Swaps in an antibody Fv against a Mor transcription activator domain

The target was the Mor transcription activator domain-containing protein from Bacillota.

Target sequence: MPKSVSFAEIKPIIGEEAALRLIDKYADSQVYIPNKMPEFPNPETRNEYIRNLSYSGKSIQELAEQFDLSKGYIYKILAGKN

Starting Fv, numbered sequentially along each chain: VH: QVQLQQWGAGLLKPSETLSLTCAVYGGSDDAIFRSWIRQPPGKGLEWIGEIEESGGANYNPSLKSRVTISVDTSKNQFSLKLSSVTAADTAVYYCARAVPLDDTLAIVNWGQGTLVTVSS VL: DVVMTQSPLSLPVTPGEPASISCRSSQSVLNSNGSNLLDWYLQKPGQSPQLLIYLASNRASGVPDRFSGSGSGTDFTLKISRVEAEDVGVYYCMQNKHAPYTFGQGTKVEIK

Backbone model:
């Protein structure tokens, strides 16, 4: 089961100002909190890295495992439909 | 409508090589993975392996030393070879195609199944 | 290997009544995109398996809306709101996140 945390638990960690900015930009949203800082600043950068790894010989299965994505999503990235 | 038809020898002796072929008919071939799955009589399903369009293959580790999946794109066919069979390899063998559905590659089309019996 | 555990293994039902099948995986099948890589198949007597549900909750083409899937992570459920005679067969869950991909033991649904 995915873990759920309340906003009241998050606010003291990030502080009042950051909490207000989160509400201002992403009100009524859900977010996944990863177990470490994401390696890539955005999906477009990650997807380009994935394409480069495919050029170097990585299979769809290997990429899906490495990036924790479905094989279908990896396929779409490699076909340029992302 | 895409249809899969499979064939091959259904009775083997121990140590022989199981060899099955699957042909794809009807409609566009949008399969990204071509798979083999088996089902011992009266038992559940076991994934044998798959081969992607680029030729990369992934096999169940329990079978990896004995299994080869190949594709013949000119005939729109793919095949399974399983060497050194024993009675434990007796099963119905299915070919299958995985196609894009939303953000997954789902196994949508299955062959009719081929019972392969390995004598004890 | 990820072990997929179904319950019950045998499910006699009265026509028109609901049915519920549980599938539990030994490891999470939820990926970083929030997708659950869990599919459901039905194998009717004498037939090949057919896809019912993909990504835990999406019905495959041609599957009646009396079938629904739910769950996340390690715990999943397939529900049939009103069982019909054509629904008899063995239901399998399958995870496709961790190779080798694995199926549950199957749940045999039959009319009593």
């Amino acid at each position: 089961m995915p873990k759920s945390v309340s906003f009241a638990e998050i606010k003291p960690i990030i502080g009042e100002e950051a909490a207000l900015r989160l509400i201002d930009k992403y009100a009524d949203s859900q977010v996944y909190i990863p177990n470490k800082m994401p390696e890539f600043p955005n999906p477009e950068t990650r997807n380009e890295y994935i394409r480069n790894l495919s050029y170097s010989g990585k299979s769809i299965q290997e990429l899906a495992e490495q990036f924790d994505l479905s094989k279908g999503y990896i396929y779409k990235i490699l076909a340029g439909k992302n | 409508q895409v249809q899969l038809q499979q064939w091959g020898a259904g009775l083997l002796k121990p140590s022989e090589t199981l060899s099955l072929t699957c042909a794809v008919y009807g409609g566009s071939d949008d399969a990204i993975f071509r798979s083999w799955i088996r089902q011992p009589p009266g038992k559940g399903l076991e994934w044998i392996g798959e081969i992607e369009e680029s030729g990369g293959a992934n096999y169940n580790p329990s079978l990896k030393s004995r299994v080869t999946i190949s594709v013949d794109t000119s005939k729109n066919q793919f095949s399974l070879k399983l060497s050194s069979v024993t009675a434990a390899d007796t099963a119905v063998y299915y070919c299958a195609r995985a196609v894009p559905l939303d953000d997954t590659l789902a196994i949508v089309n299955w062959g009719q199944g081929t019972l392969v019996t390995v004598s004890s | 290997d990820v072990v997929m555990t179904q319950s019950p293994l045998s499910l006699p039902v009265t026509p028109g009544e609901p049915a519920s099948i549980s599938c539990r995986s030994s490891q999470s099948v939820l990926n970083s995109n929030g997708s659950n890589l869990l599919d459901w198949y039905l194998q009717k007597p004498g037939q090949s398996p057919q896809l019912l549900i993909y990504l835990a909750s999406n019905r495959a083409s041609g599957v009646p809306d009396r079938f629904s899937g739910s769950g996340s992570g390690t715990d999943f459920t397939l529900k049939i709101s009103r069982v019909e005679a054509e629904d008899v067969g063995v239901y399998y869950c399958m995870q496709n996140k961790h190779a080798p991909y694995t199926f549950g033991q199957g749940t045999k649904v039959e009319i009593k």

All structures and binding effects described here were computed, not measured.

The first trial, heavy F33L with light L30S, ranked about level with the start, which remained the running best. The start had no reliable pose to compare against. In the variant, heavy L33 in CDR-H1 rested against target K71, while light S30 in CDR-L1 made no lasting contact.

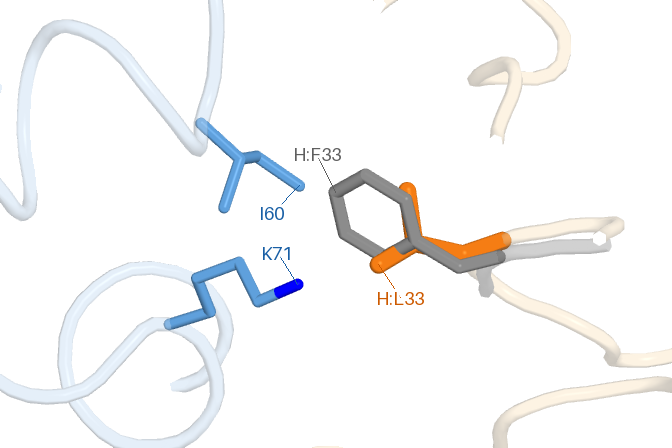
Heavy F33L with target I60 and K71, showing the old side chain in gray, the new one in orange and target residues in blue. Only one of the repeated predictions is pictured each time, with dashes for its possible hydrogen bonds; the description keeps to bonds found in a majority of the models.

Heavy E50K with light N33S ranked lower. The pair reversed a charge in CDR-H2 and shortened a polar side chain in CDR-L1. Neither design had a dependable pose, so contacts could not explain the drop.

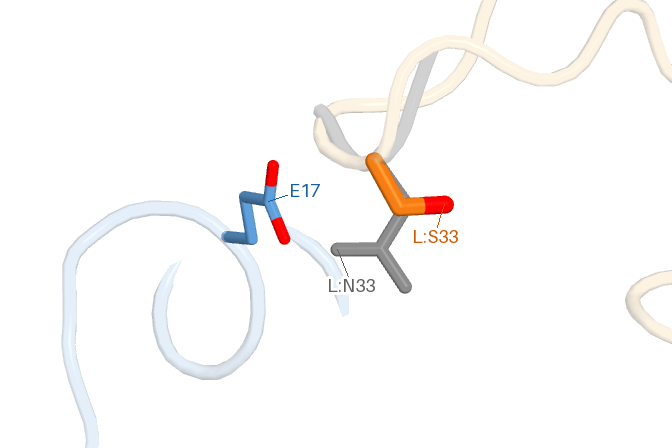
Light N33S near target E17, with the old binder laid onto the new pose.

Heavy E52R/D103Q was predicted to weaken binding. It removed acids from CDR-H2 and CDR-H3 and added a base. The target may prefer negative charge on these loops, but the pose was still too uncertain to say.

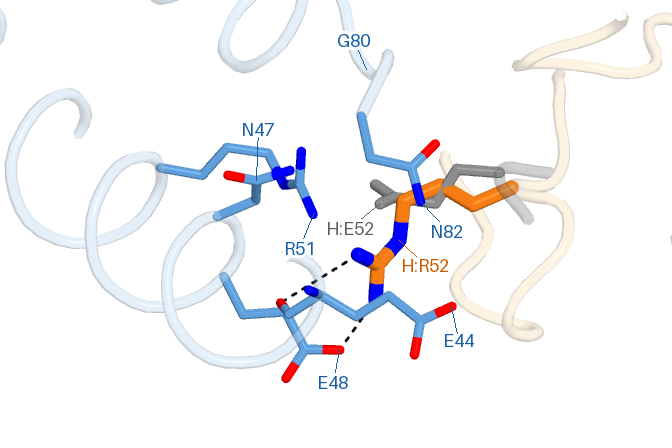
Heavy E52R near target E44, N47, E48 and R51, with the old binder laid onto the new pose.

Light L30N left the ranking essentially unchanged. Trading this greasy CDR-L1 side chain for a polar one did not settle the pose.

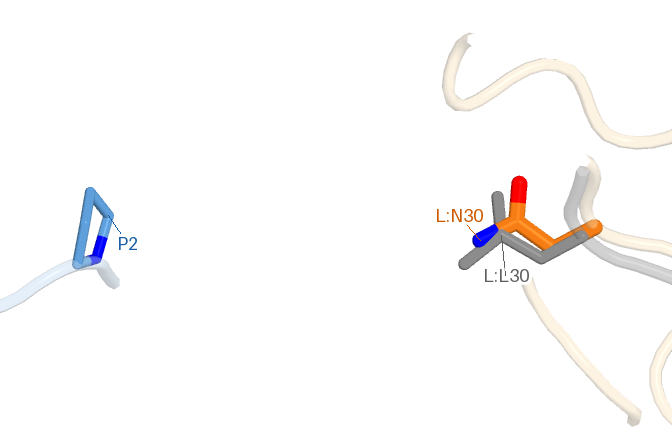
Light L30N near target P2.

Heavy D102T with light N31D also ranked about the same as the start. The pair took an acid out of CDR-H3 and put one into CDR-L1, and neither new residue kept a steady hold on the target.

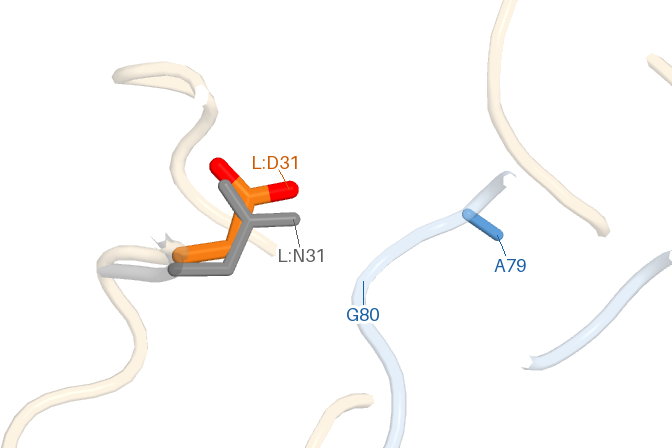
Light N31D near target A79 and G80, with the old binder laid onto the new pose.

Light S35D ranked higher and became the running best. The Fv now had a pose worth interpreting, yet the new CDR-L1 aspartate only grazed target S70. So faint a contact did not explain the gain. The acid may have shaped the loop or complemented the target's nearby lysines.

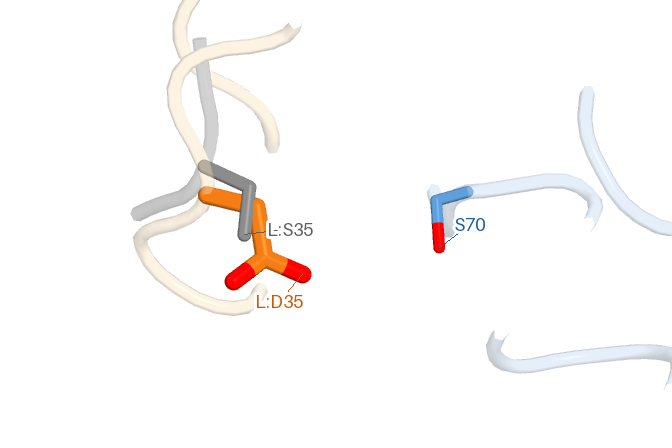
Light S35D beside target S70.

Heavy D102E with light S32G was predicted to destabilize the complex. Heavy 102 just brushed target K76 with either acid. Light S32 had gripped target D68 through two backbone hydrogen bonds, a side-chain hydrogen bond and packing, and glycine kept only the backbone bonds. Losing the serine side chain and loosening CDR-L1 was a plausible cause, though the swaps were not tested apart.

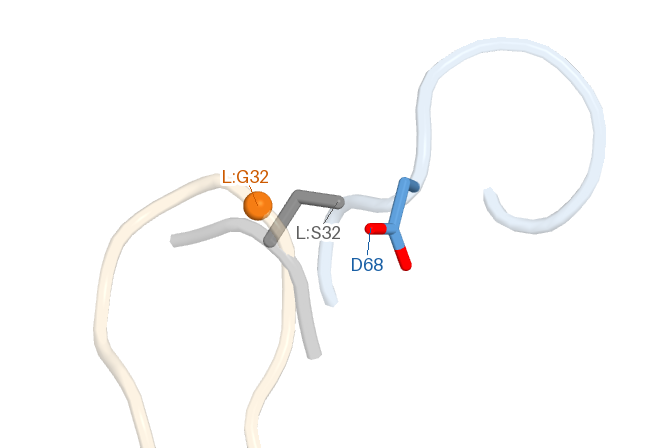
Light S32G beside target D68.

Heavy I32V made no real difference to the ranking and was not kept. Both residues lay against target Y75, so the ring apparently accepted a branched hydrophobic neighbor one carbon smaller.

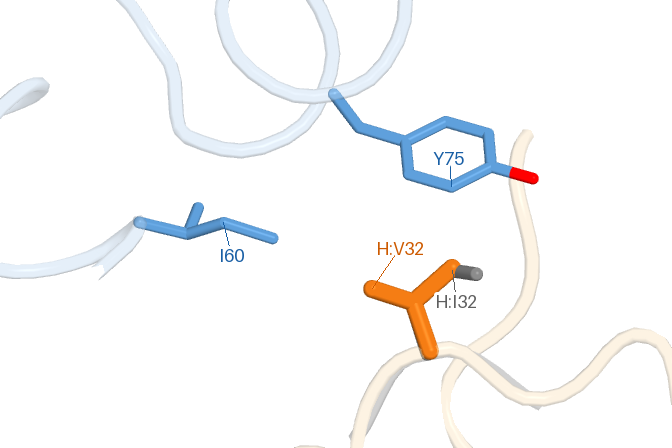
Heavy I32V with target I60 and Y75.

On its own, heavy E52L ranked below the running best. The glutamate had packed against target S59 and I60 and accepted a hydrogen bond from the I60 backbone. Leucine retained only the I60 packing. This suggested that the site needed an acceptor for the backbone NH, which neither leucine nor the earlier arginine could offer.

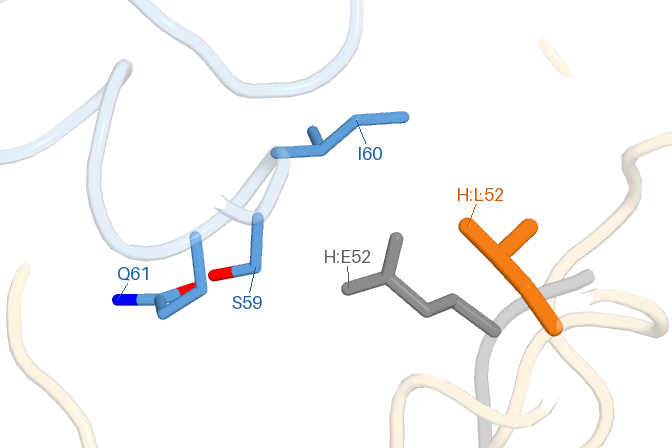
Heavy E52L with target S59, I60 and Q61.

Weaker binding was predicted for heavy L105I with light A60Y. In CDR-H3, isoleucine sat against target K71 and G72 just as leucine had, and light 60 in CDR-L2 stayed clear of the target either way. The contacts left the loss unexplained, though branching close to the backbone might have suited CDR-H3 poorly.

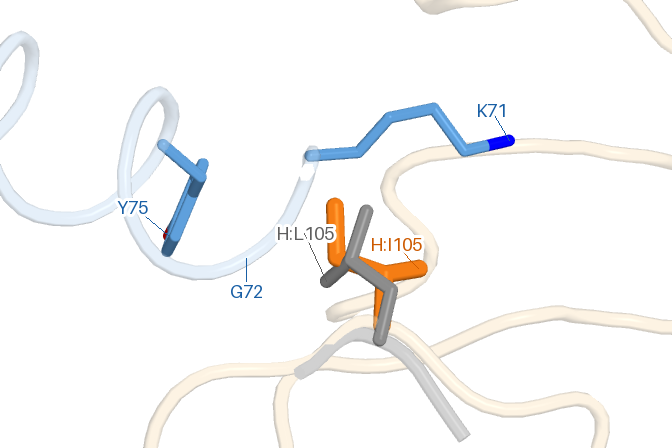
Heavy L105I with target K71, G72 and Y75.

Light K97H/Y101H was predicted to destabilize the complex. In CDR-L3, K97 had formed a salt bridge with target D68, and Y101 had both hydrogen-bonded to target K71 and packed against it. Each histidine kept a hydrogen bond, but the salt bridge and the packing disappeared. Histidine is usually uncharged and is smaller than tyrosine, so either substitution could have been costly.

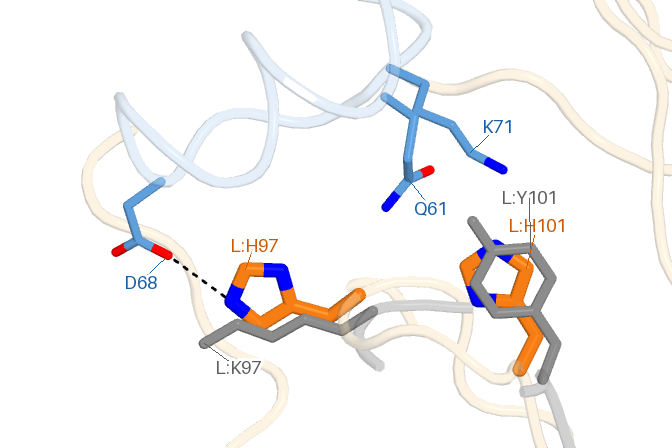
Light K97H/Y101H with target Q61, D68 and K71.

Heavy L105E with light A99S was predicted to strengthen binding, and both swaps entered the running best. Leucine had merely packed against target K71 and G72. Glutamate kept the K71 packing and added a salt bridge to that lysine, plus hydrogen bonds to the backbone of both residues. Its carboxylate could satisfy polar groups that leucine and isoleucine could only cover. Light 99 in CDR-L3 went from skimming target Q61 to skimming Q61 and E65. The glutamate therefore looked the likelier contributor, although no trial isolated it.

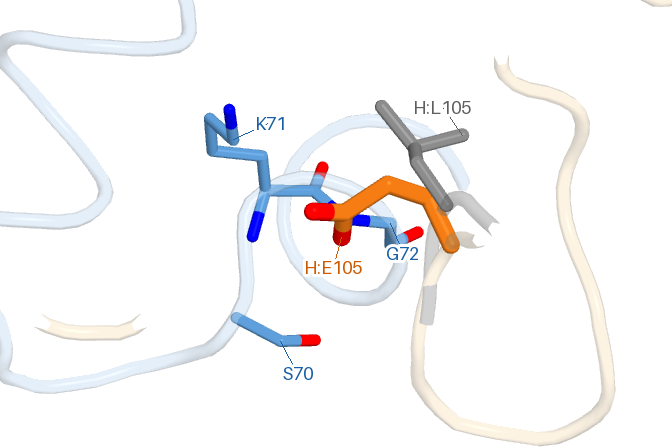
Heavy L105E with target S70, K71 and G72.

Heavy G56K/P100L ranked higher and was carried forward as the running best. In CDR-H2, glycine had made no steady contact, whereas lysine lay along target G57, K58 and S59. It formed no salt bridge, so any benefit probably came from its long hydrocarbon stem. In CDR-H3, proline had touched target Y75, and leucine instead met G72 and K76. Either change in packing, or both, could have produced the gain.

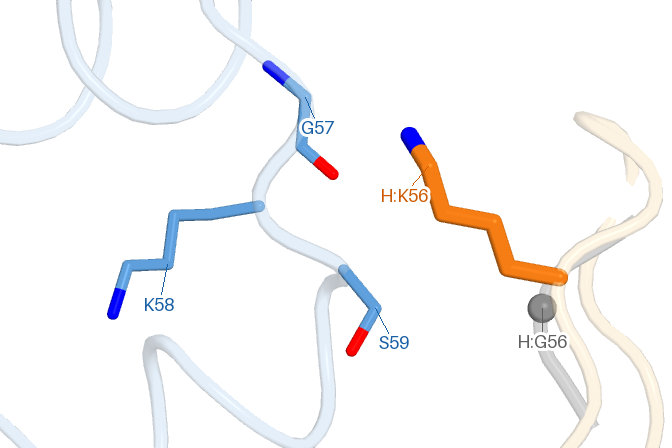
Heavy G56K with target G57, K58 and S59.

With heavy A57T, the ranking hardly moved, and alanine stayed. Although next to heavy K56, this position engaged the target with neither side chain, so the added hydroxyl presumably had no partner there.

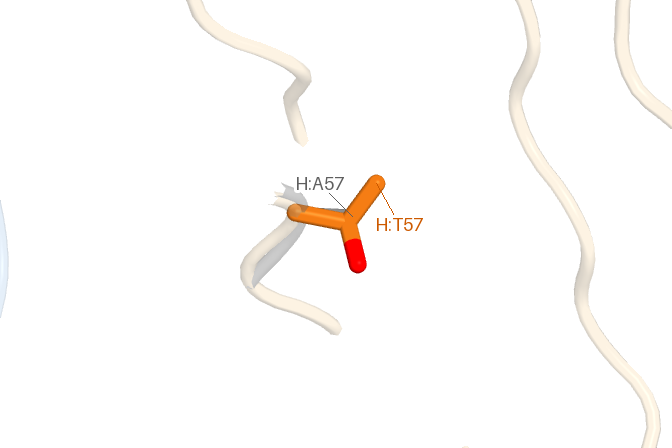
Heavy A57T, with no target residue close enough to draw.

Light A60F ranked level with the running best and was set aside. Neither residue made a lasting target contact. Tolerance of a ring here hinted that heavy L105I had caused the earlier paired loss, but tyrosine differs from phenylalanine and the surrounding design had changed.

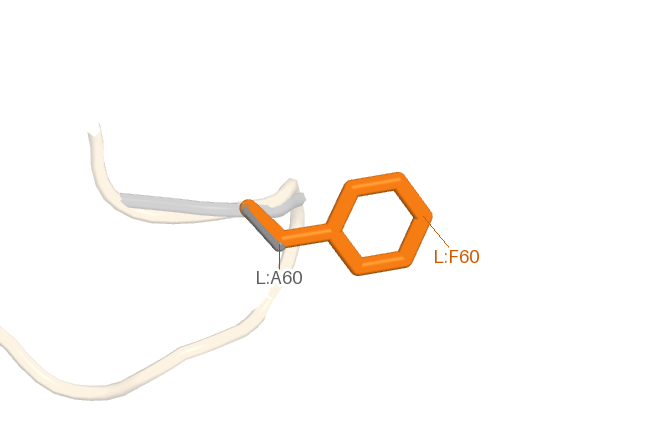
Light A60F, with no target residue close enough to draw.

Heavy I32K was predicted to weaken binding. Lysine still leaned on target Y75, and new contacts even appeared: heavy E52 hydrogen-bonded to the target Q61 backbone, and heavy E53 packed against and hydrogen-bonded to Y75. These did not account for the decline. Since valine had been tolerated, the likely problem was a flexible, charged side chain in a spot suited to a compact hydrophobic one.

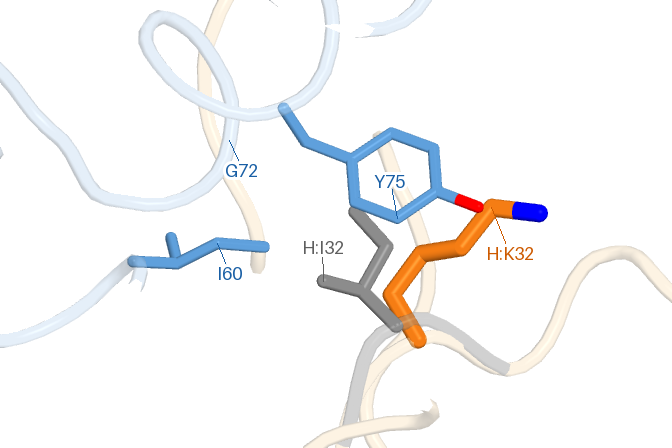
Heavy I32K with target I60, G72 and Y75.

Light N33R left predicted binding about where it was and was not adopted. Asparagine had packed against target L69, and arginine reached Y73 as well. The cost of ordering a long, charged side chain may have offset the extra contact.

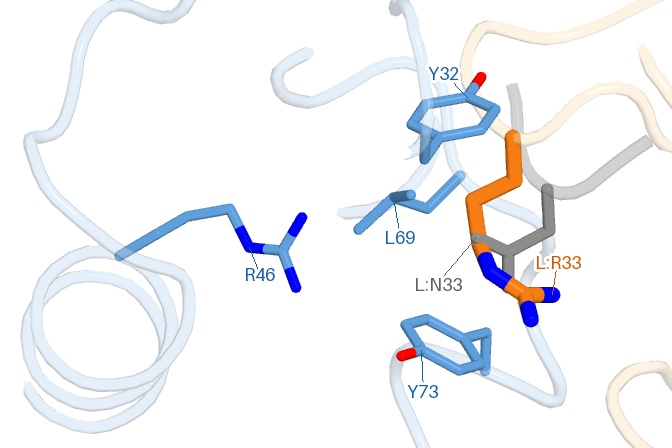
Light N33R with target Y32, R46, L69 and Y73.

The best design overall carried heavy G56K/P100L/L105E and light S35D/A99S. It ranked far higher than the start, and its predicted interface was moderately confident.

Final sequence: VH: QVQLQQWGAGLLKPSETLSLTCAVYGGSDDAIFRSWIRQPPGKGLEWIGEIEESGKANYNPSLKSRVTISVDTSKNQFSLKLSSVTAADTAVYYCARAVLLDDTEAIVNWGQGTLVTVSS VL: DVVMTQSPLSLPVTPGEPASISCRSSQSVLNSNGDNLLDWYLQKPGQSPQLLIYLASNRASGVPDRFSGSGSGTDFTLKISRVEAEDVGVYYCMQNKHSPYTFGQGTKVEIK

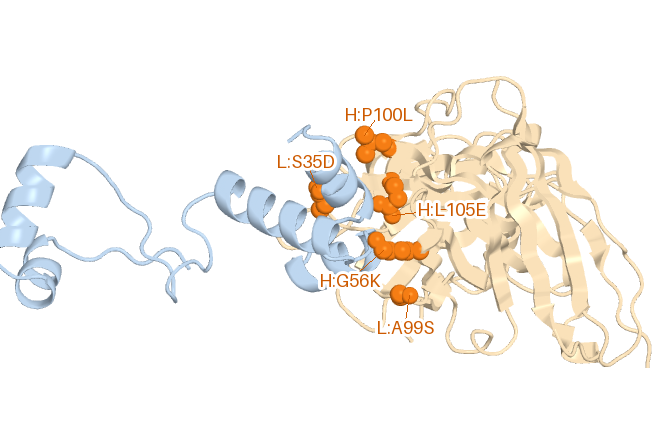
The final complex, with the target in pale blue, the binder in pale orange and side chains that differ from the start as orange spheres.

Against this target, the predictions favored surrounding K71 with acids and aromatic rings. Heavy E50 and E105 formed salt bridges with it, heavy F33 packed against it, and light Y101 supplied both packing and a hydrogen bond. Heavy D103 paired with target K76, while target D68 was held by a base at light 97 and by the backbone and small hydroxyl side chain of light S32. An acceptor at heavy 52 suited the target I60 backbone, and aspartate at light 35 was favored for reasons the contacts did not reveal.

For packing, the predictions favored isoleucine or valine at heavy 32 against target Y75 and, as a pair, lysine at heavy 56 along target G57 to S59 and leucine at heavy 100 against G72 and K76. They argued against leucine at heavy 52 and lysine at heavy 32. With less certainty, because those swaps came in pairs, they also disfavored losing the acids at heavy 50 and 103, isoleucine at heavy 105, glycine at light 32, and histidines at light 97 and 101. Extra bulk at heavy 57, light 33 or light 60 brought no predicted benefit.